The binder covered a surface of the endoribonuclease YbeY, from the Patescibacteria group, that ran from a helix across a neighbouring β-sheet. Aliphatic and aromatic side chains filled its middle, with arginines on the helical rim and acidic residues on the sheet.

Target sequence: MVDVINNSHRPAPRAWPVSCRNMAHQAMKVLKIGKYDIAVTLVEPAAIKKLNKRYRKHNQVTDVLSFTYDLNKKYLNGEIIICLSQAKTQSLRRQHSLLTELQILTAHGLIHLGGYDHMIAGERRQMRVLEKKVLGKTVAEHLD

Starting minibinder, 64 residues: QTRFELIMLALIQRQVFASNGLDPGIDVSEADLEAMTEAELKAVLYRFRRRRREYGDWWERRRR

In silico complex, binder last:
Amino acid sequence: MVDVINNSHRPAPRAWPVSCRNMAHQAMKVLKIGKYDIAVTLVEPAAIKKLNKRYRKHNQVTDVLSFTYDLNKKYLNGEIIICLSQAKTQSLRRQHSLLTELQILTAHGLIHLGGYDHMIAGERRQMRVLEKKVLGKTVAEHLD
Amino acid sequence: QTRFELIMLALIQRQVFASNGLDPGIDVSEADLEAMTEAELKAVLYRFRRRRREYGDWWERRRR
């Protein structure tokens, strides 16, 4: 099951909720996980910036956060938090649509929920392979 | 994942209820969360998720 929650002041792209459900399905297929319970929440920059300063000792807005509650071979439970305004800024800088940027961020978050850490050597390259499978050919062309 | 990240998530989800004028079903302060173990924090987060679902598809309708 995938819950999609827009708690920002900016409307999300119309295709966004369906895209989240489709990407979650594809990600779980690639990760070989049979059941899942995921929430994706879009938030305002202020909601993250203040907490980053207090708990992570920096004052920058983070574009995506992933929180895994449970992970085993049969089940994944977790949450993904995305700053919609930051995603918009990044989409402009990277010269693609907001929908494309949100798809990239969500695929990244889904693979992270699956236990991958892009800061570990070897896992970063493996994550990129998995992200491309989740995104499909057209959207994957926008990965760096 | 660190205990601080679970505190951050709980505060984010508490704000989601507050910004929509919805009852989160549990009354926890920032100080309460900071005193909790990881297991207790996850229990709070499961209660928030359950509460969100009690509102049904209200969340999708508000996206328009």

The binder's first helix lay across target Leu51, Tyr55, Phe67 and Ile81. Its second met target Arg54, and its third faced target Asp37, Tyr69 and Glu79. All structures and outcomes were computed by structure prediction, not measured. Each mutant was made from the running best and compared with it. Substitutions always refer to the binder, and the partners they touched to the target.

## Mutant 1

The substitution p.Ile7Trp enlarged a first-helix residue that rested against target Tyr55. It was predicted to weaken binding. The tryptophan only grazed Arg54, while binder Leu11 lost Tyr55 and binder Glu30 lost its polar bonds to Arg54 and Tyr55. The indole was probably too bulky to fit without disturbing its neighbours.

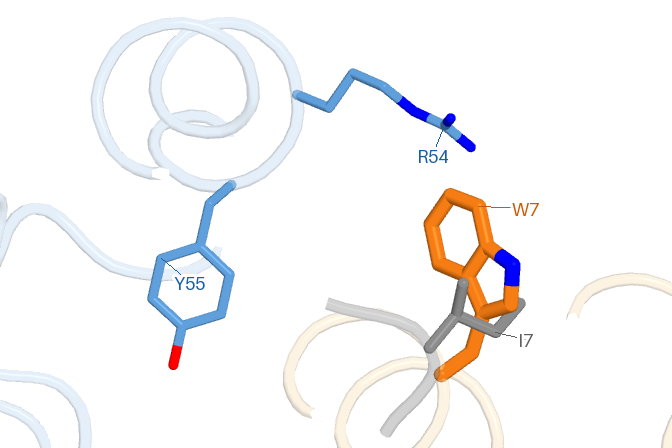
The site of p.Ile7Trp, with the old side chain gray, the new one orange, and target Arg54 and Tyr55 blue. In every panel, a dashed line is a polar contact in that particular model; the text counts only contacts that most of the models share.

## Mutant 2

In p.Gln1Met/p.Met8Ala/p.Tyr46Ala/p.Arg49Lys, Gln1 had touched Phe67, Met8 the target helix, and Tyr46 both Tyr69 and Asp70; Arg49 had formed salt bridges with Asp37 and Glu79. The mutant was expected to be a much weaker binder. Met1 added Thr68, but Ala8 reached only Tyr55, Ala46 had no steady partner, and Lys49 lost Glu79. Lost packing and a reduced polar network may both have contributed.

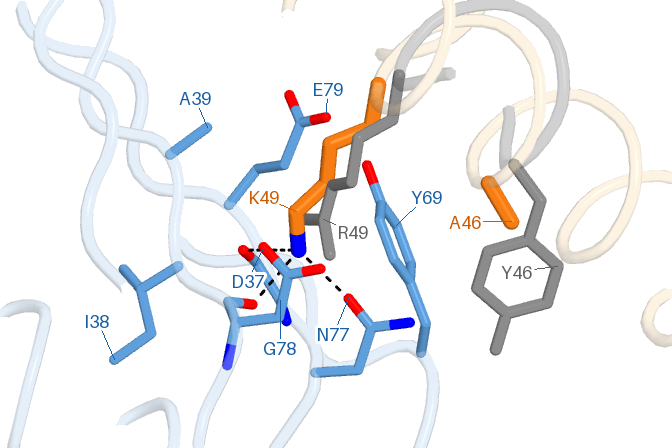
The substitutions p.Arg49Lys/p.Tyr46Ala with target Asp37, Tyr69 and Glu79.

## Mutant 3

With p.Ile7Met, an unbranched side chain replaced the isoleucine lying on target Tyr55. This was predicted to destabilize the complex. Methionine still touched the tyrosine, but binder Met8 lost its packing there and binder Glu30 its hydrogen bond. A compact, branched residue may better preserve the arrangement around this ring.

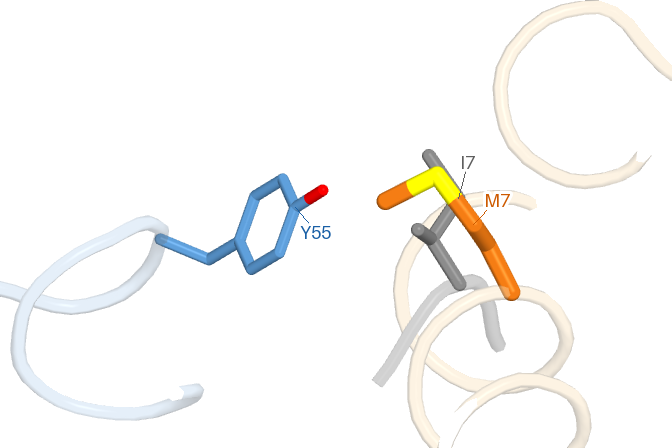
The substitution p.Ile7Met beside target Tyr55.

## Mutant 4

Before p.Glu34Asp/p.Leu45Ile/p.Tyr46Arg/p.Arg53Ser, Glu34 bonded to target Arg54 and Tyr55, Leu45 and Tyr46 lay against Tyr69, and binder Arg53 paired with Asp3 and Asp37. The set was predicted to weaken binding. Ile45 and Arg46 retained Tyr69, but Asp34 lost Tyr55 and Ser53 made no lasting contact. The shorter polar side chains plausibly fell short of their partners.

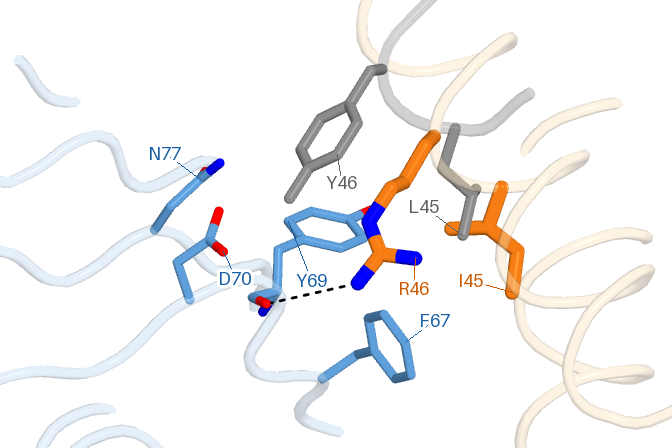
The substitutions p.Tyr46Arg/p.Leu45Ile with target Phe67, Tyr69 and Asp70.

## Mutant 5

The set p.Gln13Tyr/p.Ser19Leu/p.Glu34His/p.Leu45Ala altered residues that contacted, respectively, target Glu79, Asn7, Arg54 and Tyr69. The result was expected to be a weaker binder. Tyr13 and Ala45 kept their partners, but the binder shifted, with Leu19 meeting target Ala46 and Ala47 and His34 disengaging. The lost salt bridge to Arg54 may have mattered, although the shift obscured individual effects.

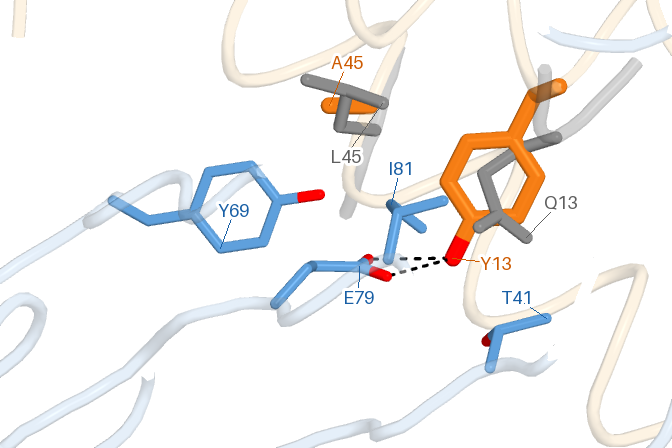
The substitutions p.Gln13Tyr/p.Leu45Ala with target Tyr69 and Glu79.

## Mutant 6

In p.Gln1Met/p.Glu5Asp/p.Gln13Arg/p.Trp59Phe, Gln1 and Glu5 had touched Phe67, Gln13 had hydrogen-bonded to Glu79, and Trp59 had covered Ile5. Together the substitutions were predicted to destabilize the complex. All four positions kept those partners, Arg13 through a salt bridge, although binder Tyr46 came away from Tyr69. The contacts offered no clear explanation.

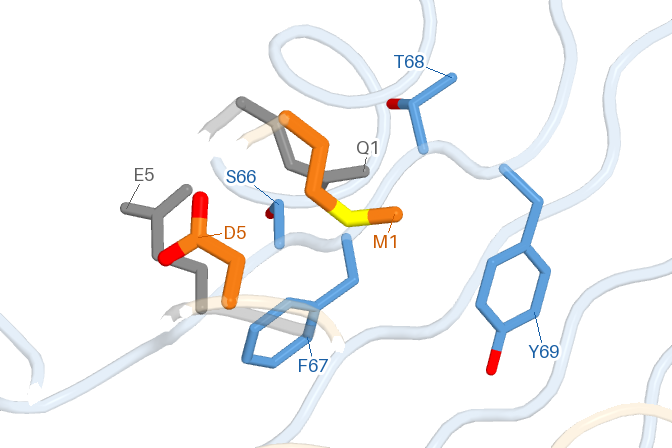
The substitutions p.Gln1Met/p.Glu5Asp with target Phe67, Thr68 and Tyr69.

## Mutant 7

The substitutions p.Gln1Arg/p.Ile7Lys/p.Glu30Phe/p.Lys42Gln affected Gln1 on Phe67, Ile7 on Tyr55, Glu30 bonded to Arg54 and Tyr55, and Lys42 bonded to the Tyr69 backbone. They were predicted to weaken binding greatly. Phe30 lay against Arg54 and Tyr55 without the polar bonds, and the other three made little or no contact. Removing an acid while adding positive charge probably suited the basic rim poorly.

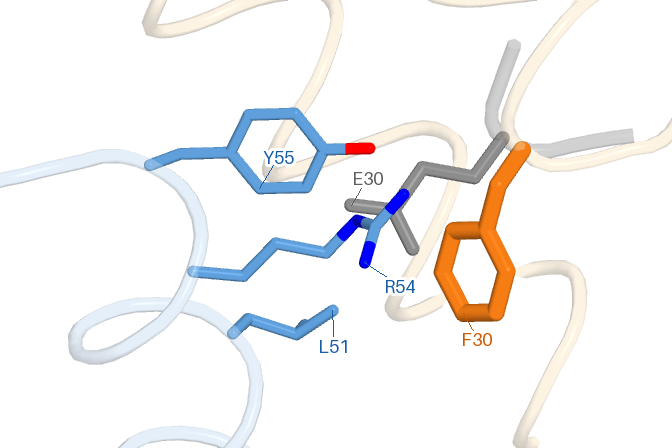
The substitution p.Glu30Phe with target Leu51, Arg54 and Tyr55.

## Mutant 8

In the binder's C-terminal tail, p.Arg62Pro replaced an arginine with no steady target partner. It was predicted to stabilize the complex, and this mutant became the running best. Pro62 settled against target Arg10 and Pro11, binder Trp59 gained a backbone hydrogen bond with Asn6, and binder Glu60 reached Val4, although two hydrogen bonds to Asn7 disappeared. Proline restricts backbone rotation and probably helped hold the tail along the target's first strand.

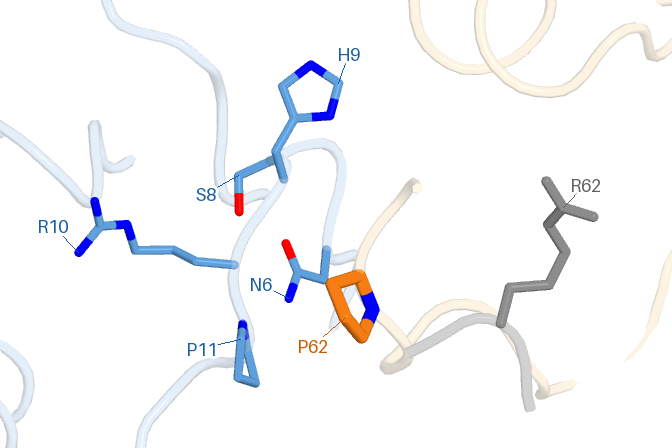
The substitution p.Arg62Pro, with the old binder laid onto the new pose, near target Asn6, Arg10 and Pro11.

## Mutant 9

Before p.Phe4Asp/p.Asn20His/p.Glu60Asp/p.Arg63Pro, Phe4 touched Tyr55, Asn20 brushed Asn7, Glu60 met Val4, Pro17 and Arg21, and Arg63 lay along target residues 7 to 9. The combination was predicted to strengthen binding, and all four were carried forward. Asp4 kept Tyr55 and Pro63 kept Asn7. His20 bonded to the Asn6 backbone, while Asp60 lost the Arg21 salt bridge but paired backbones with Val4. Better pairing along the strand may have helped, though no substitution was isolated.

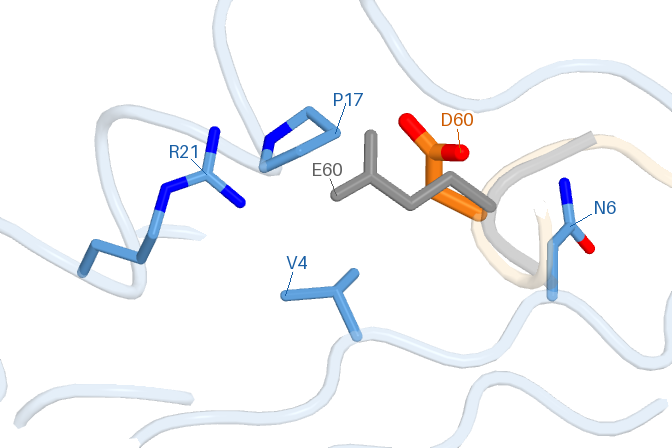
The substitution p.Glu60Asp with target Val4, Pro17 and Arg21.

## Mutant 10

In p.Met8Trp/p.Ile12Trp/p.Gln13Asp/p.Asp60Ser, Met8 and Ile12 had nestled against Ile48 and Leu51, Gln13 had bonded to Thr41 and Glu79, and Asp60 had paired with Val4. This mutant was expected to be a far weaker binder. It could not be placed reliably, leaving its contacts unknown. Two indoles may have overfilled the centre, and Asp13 may have repelled target Glu79.

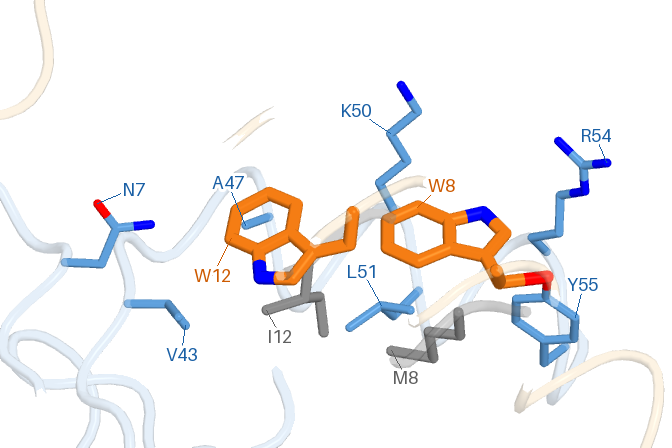
The substitutions p.Met8Trp/p.Ile12Trp with target Val43, Leu51 and Tyr55.

## Mutant 11

The set p.Ile12Gln/p.Leu45Met/p.Tyr46Phe/p.Arg49Tyr changed Ile12 on Ile48, Leu51 and Ile81, two residues lying on Tyr69, and Arg49, which bonded to Asp37, Asn77, Gly78 and Glu79. It was predicted to destabilize the complex severely. No dependable binding arrangement emerged. Plausible causes were a polar amide in the hydrophobic centre and a tyrosine lacking arginine's charge and multiple hydrogen-bond donors.

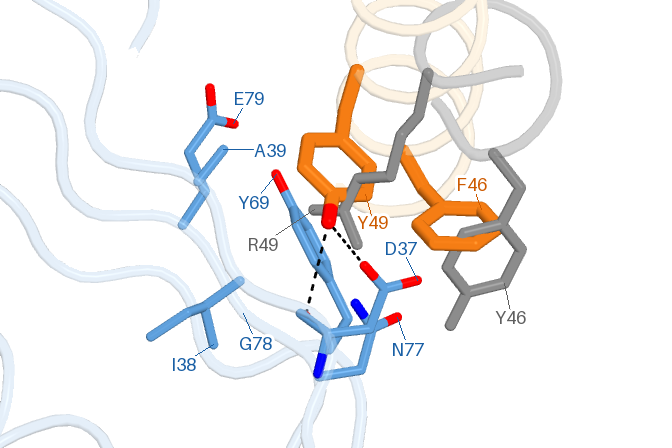
The substitutions p.Arg49Tyr/p.Tyr46Phe with target Asp37, Tyr69 and Asn77.

## Mutant 12

Before p.Val16Ala/p.Ser19Asn/p.Tyr46Ala/p.Arg49Lys, Val16 touched Ile5 and Asn7, Ser19 bonded to Asn7, Tyr46 engaged Tyr69, Asp70 and Asn77, and Arg49 held its network around Asp37. A much weaker binder was expected. Ala16 and Asn19 retained Asn7, but Ala46 lost steady contact, and Lys49 lacked the Gly78 hydrogen bond and Glu79 salt bridge. As in mutant 2, charge alone seemed not to replace arginine, but both mutants also lost Tyr46.

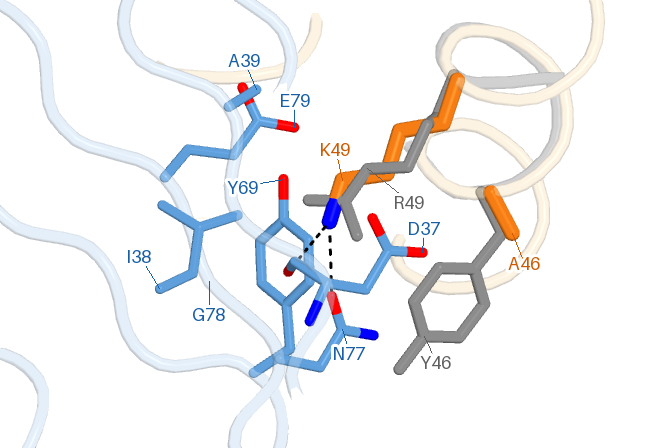
The substitutions p.Arg49Lys/p.Tyr46Ala with target Asp37, Tyr69, Gly78 and Glu79.

## Mutant 13

In p.Leu9Glu/p.Glu30Asn/p.Glu34Lys/p.Pro62Ala, Leu9 had sat among Phe67, Tyr69, Glu79 and Ile81, both glutamates had bonded to Arg54 and Tyr55, and Pro62 had touched Asn6, Arg10 and Pro11. The changes were predicted to weaken binding sharply. Glu9 lay close to target Glu79, and the other three positions largely disengaged. Charge repulsion probably compounded the loss of outlying anchors.

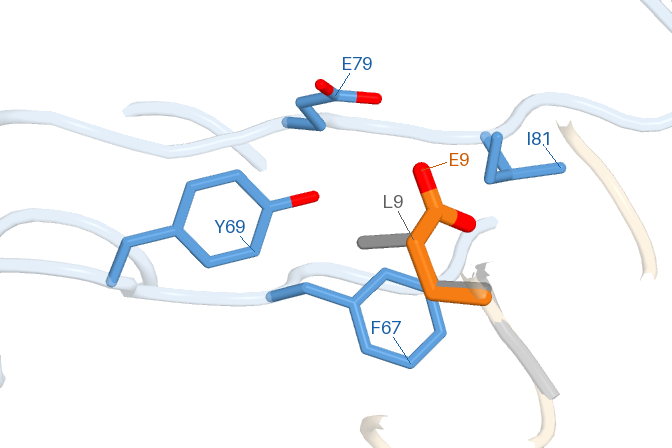
The substitution p.Leu9Glu with target Phe67, Tyr69, Glu79 and Ile81.

## Mutant 14

The substitutions p.Ile7Val/p.Ser19Asp/p.Trp59Phe/p.Asp60Thr involved residues contacting, in order, target Tyr55, Asn7, Ile5 and Val4. The mutant was expected to be a stronger binder and became the running best. Val7 and Phe59 preserved their contacts, Asp19 added packing to its hydrogen bond with Asn7, and Thr60 only skimmed the strand. Valine kept a compact, branched shape and aspartate may have fitted Asn7 better, but the contacts did not clearly explain the gain.

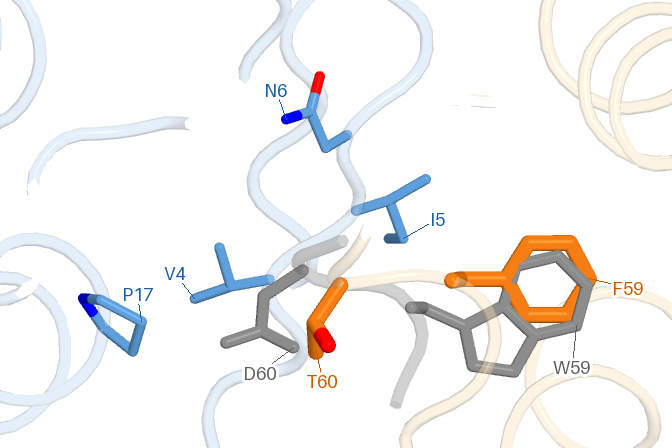
The substitutions p.Trp59Phe/p.Asp60Thr with target Val4, Ile5 and Asn6.

## Mutant 15

Before p.Gln13Arg/p.Leu45Lys/p.Arg49His/p.Pro63Ala, Gln13 bonded to Thr41 and Glu79, Leu45 touched Tyr69, Arg49 linked Asp37, Asn77 and Gly78, and Pro63 met Asn7. The set was predicted to destabilize the complex markedly. Arg13, Lys45 and Ala63 kept their partners, whereas His49 made only hydrogen bonds to Asp3 and Asp37. A shorter, mostly neutral histidine probably could not sustain the arginine's network.

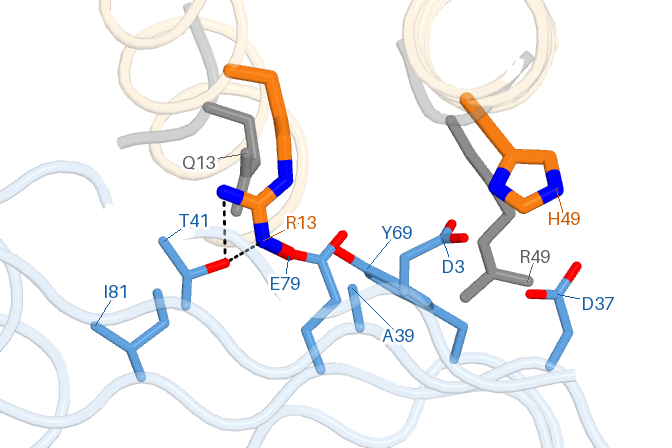
The substitutions p.Arg49His/p.Gln13Arg with target Asp3, Asp37, Thr41 and Glu79.

## Mutant 16

In p.Leu9Ile/p.Leu11Ile/p.Asp19Asn/p.Phe59Gln, Leu9 had occupied the site beside Phe67, Leu11 had touched Leu51 and Tyr55, Asp19 had engaged Asn7, and Phe59 had covered Ile5. The product was expected to be a much weaker binder. Asn19 and Gln59 held their contacts, but Ile9 lost Tyr69 and Ile81, and Ile11 lost Tyr55. Branching nearer the backbone may have spoiled the fit despite similar hydrophobicity.

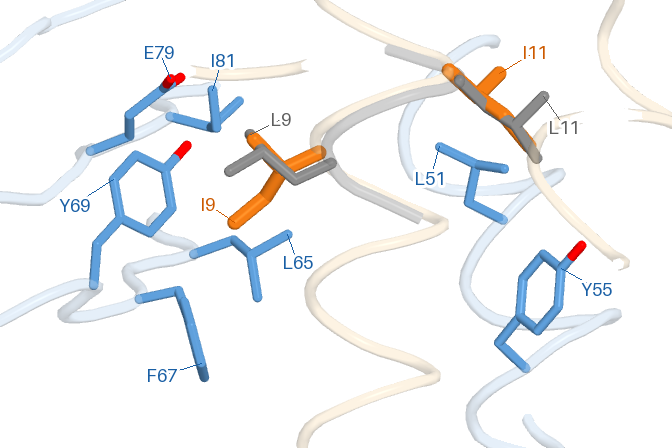
The substitutions p.Leu9Ile/p.Leu11Ile with target Leu51, Tyr55, Phe67 and Ile81.

## Mutant 17

The set p.Glu5Lys/p.Asp19Lys/p.Glu30Asn/p.Pro62Ala replaced three acids, paired respectively with target Arg56, Asn7 and Arg54, and the proline against Arg10 and Pro11. It was predicted to weaken binding substantially. Lys5 kept only Phe67, Lys19 scarcely reached the target, and Asn30 and Ala62 had no steady partners. Losing two salt bridges along with the proline's packing was the likely cause.

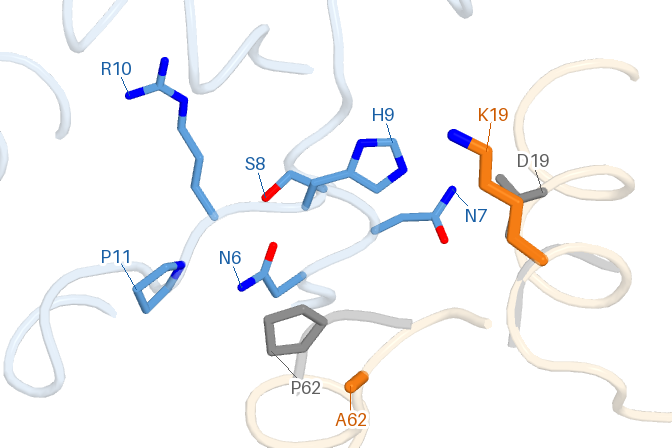
The substitutions p.Pro62Ala/p.Asp19Lys with target Asn7, His9, Arg10 and Pro11.

## Mutant 18

With p.Ile12Tyr, a phenol replaced the side chain resting on target Ile48 and Leu51. This was predicted to destabilize the complex. Tyr12 instead met Val43 and Ala47 and hydrogen-bonded to Asn7, while binder Asp4 lost Tyr55 and binder Glu5 lost Arg56 and Phe67. The ring apparently did not fit the original site and unsettled the start of the helix.

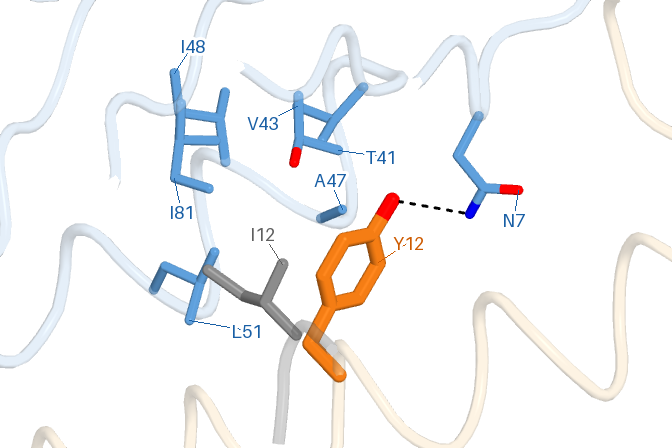
The substitution p.Ile12Tyr with target Asn7, Val43, Ile48 and Leu51.

## Mutant 19

Before p.Asp4Tyr/p.Leu9Lys/p.Glu30Trp/p.Pro62Tyr, Asp4 touched Tyr55, Leu9 filled its site on the sheet, Glu30 paired with Arg54, and Pro62 rested on Arg10 and Pro11. A far weaker binder was expected. Tyr4 kept Tyr55, Lys9 turned toward Leu65 and the Ser66 backbone, Trp30 traded the salt bridge for packing, and Tyr62 made only glancing contact. The added aromatic surface probably could not offset a charge at position 9 and the lost anchors.

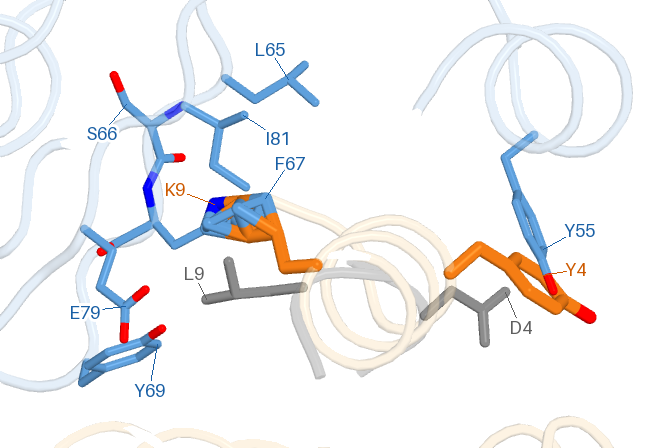
The substitutions p.Leu9Lys/p.Asp4Tyr with target Tyr55, Leu65, Ser66 and Phe67.

## The resulting design

Mutant 14 was the overall best and was expected to be a much stronger binder than the starting design. It carried p.Phe4Asp/p.Ile7Val/p.Ser19Asp/p.Asn20His/p.Trp59Phe/p.Glu60Thr/p.Arg62Pro/p.Arg63Pro.

Final sequence: QTRDELVMLALIQRQVFADHGLDPGIDVSEADLEAMTEAELKAVLYRFRRRRREYGDWFTRPPR

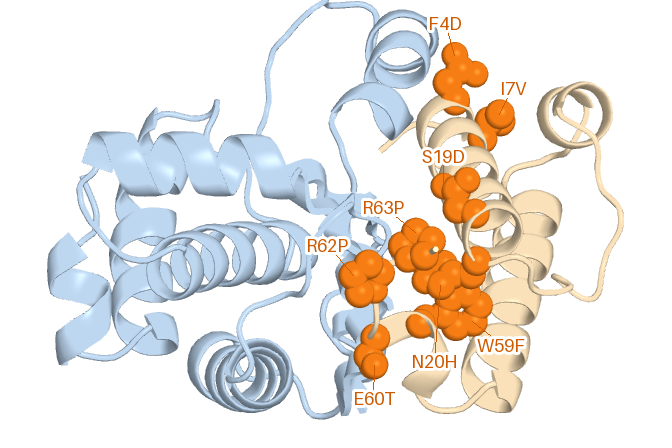
The final complex, with the target pale blue, the binder pale orange, and side chains that differ from the start as orange spheres.

At the centre, the predictions favored a first helix presenting Met8, Leu9, Leu11 and Ile12 to the target's hydrophobic surface, with isoleucine or valine at position 7 and Gln13 bonding to target Thr41 and Glu79. Around it they favored complementary charges: binder Glu5, Glu30 and Glu34 facing target Arg56 and Arg54, and binder Arg49 and Arg53 facing the acidic patch around target Asp37. Binder Leu45 and Tyr46 covered target Tyr69. Along the target's first strand and the following loop, they favored polar residues at binder positions 19 and 20, an aromatic at 59, and proline at 62, the only substitution predicted to strengthen binding when made alone.

The predictions disfavored large aromatics at binder positions 7 and 12. On the less certain evidence of combined substitutions, they also favored avoiding charge or β-branching at position 9, truncation of Met8 or Tyr46, removal of the acids facing the basic rim, and replacement of Arg49 or Pro62.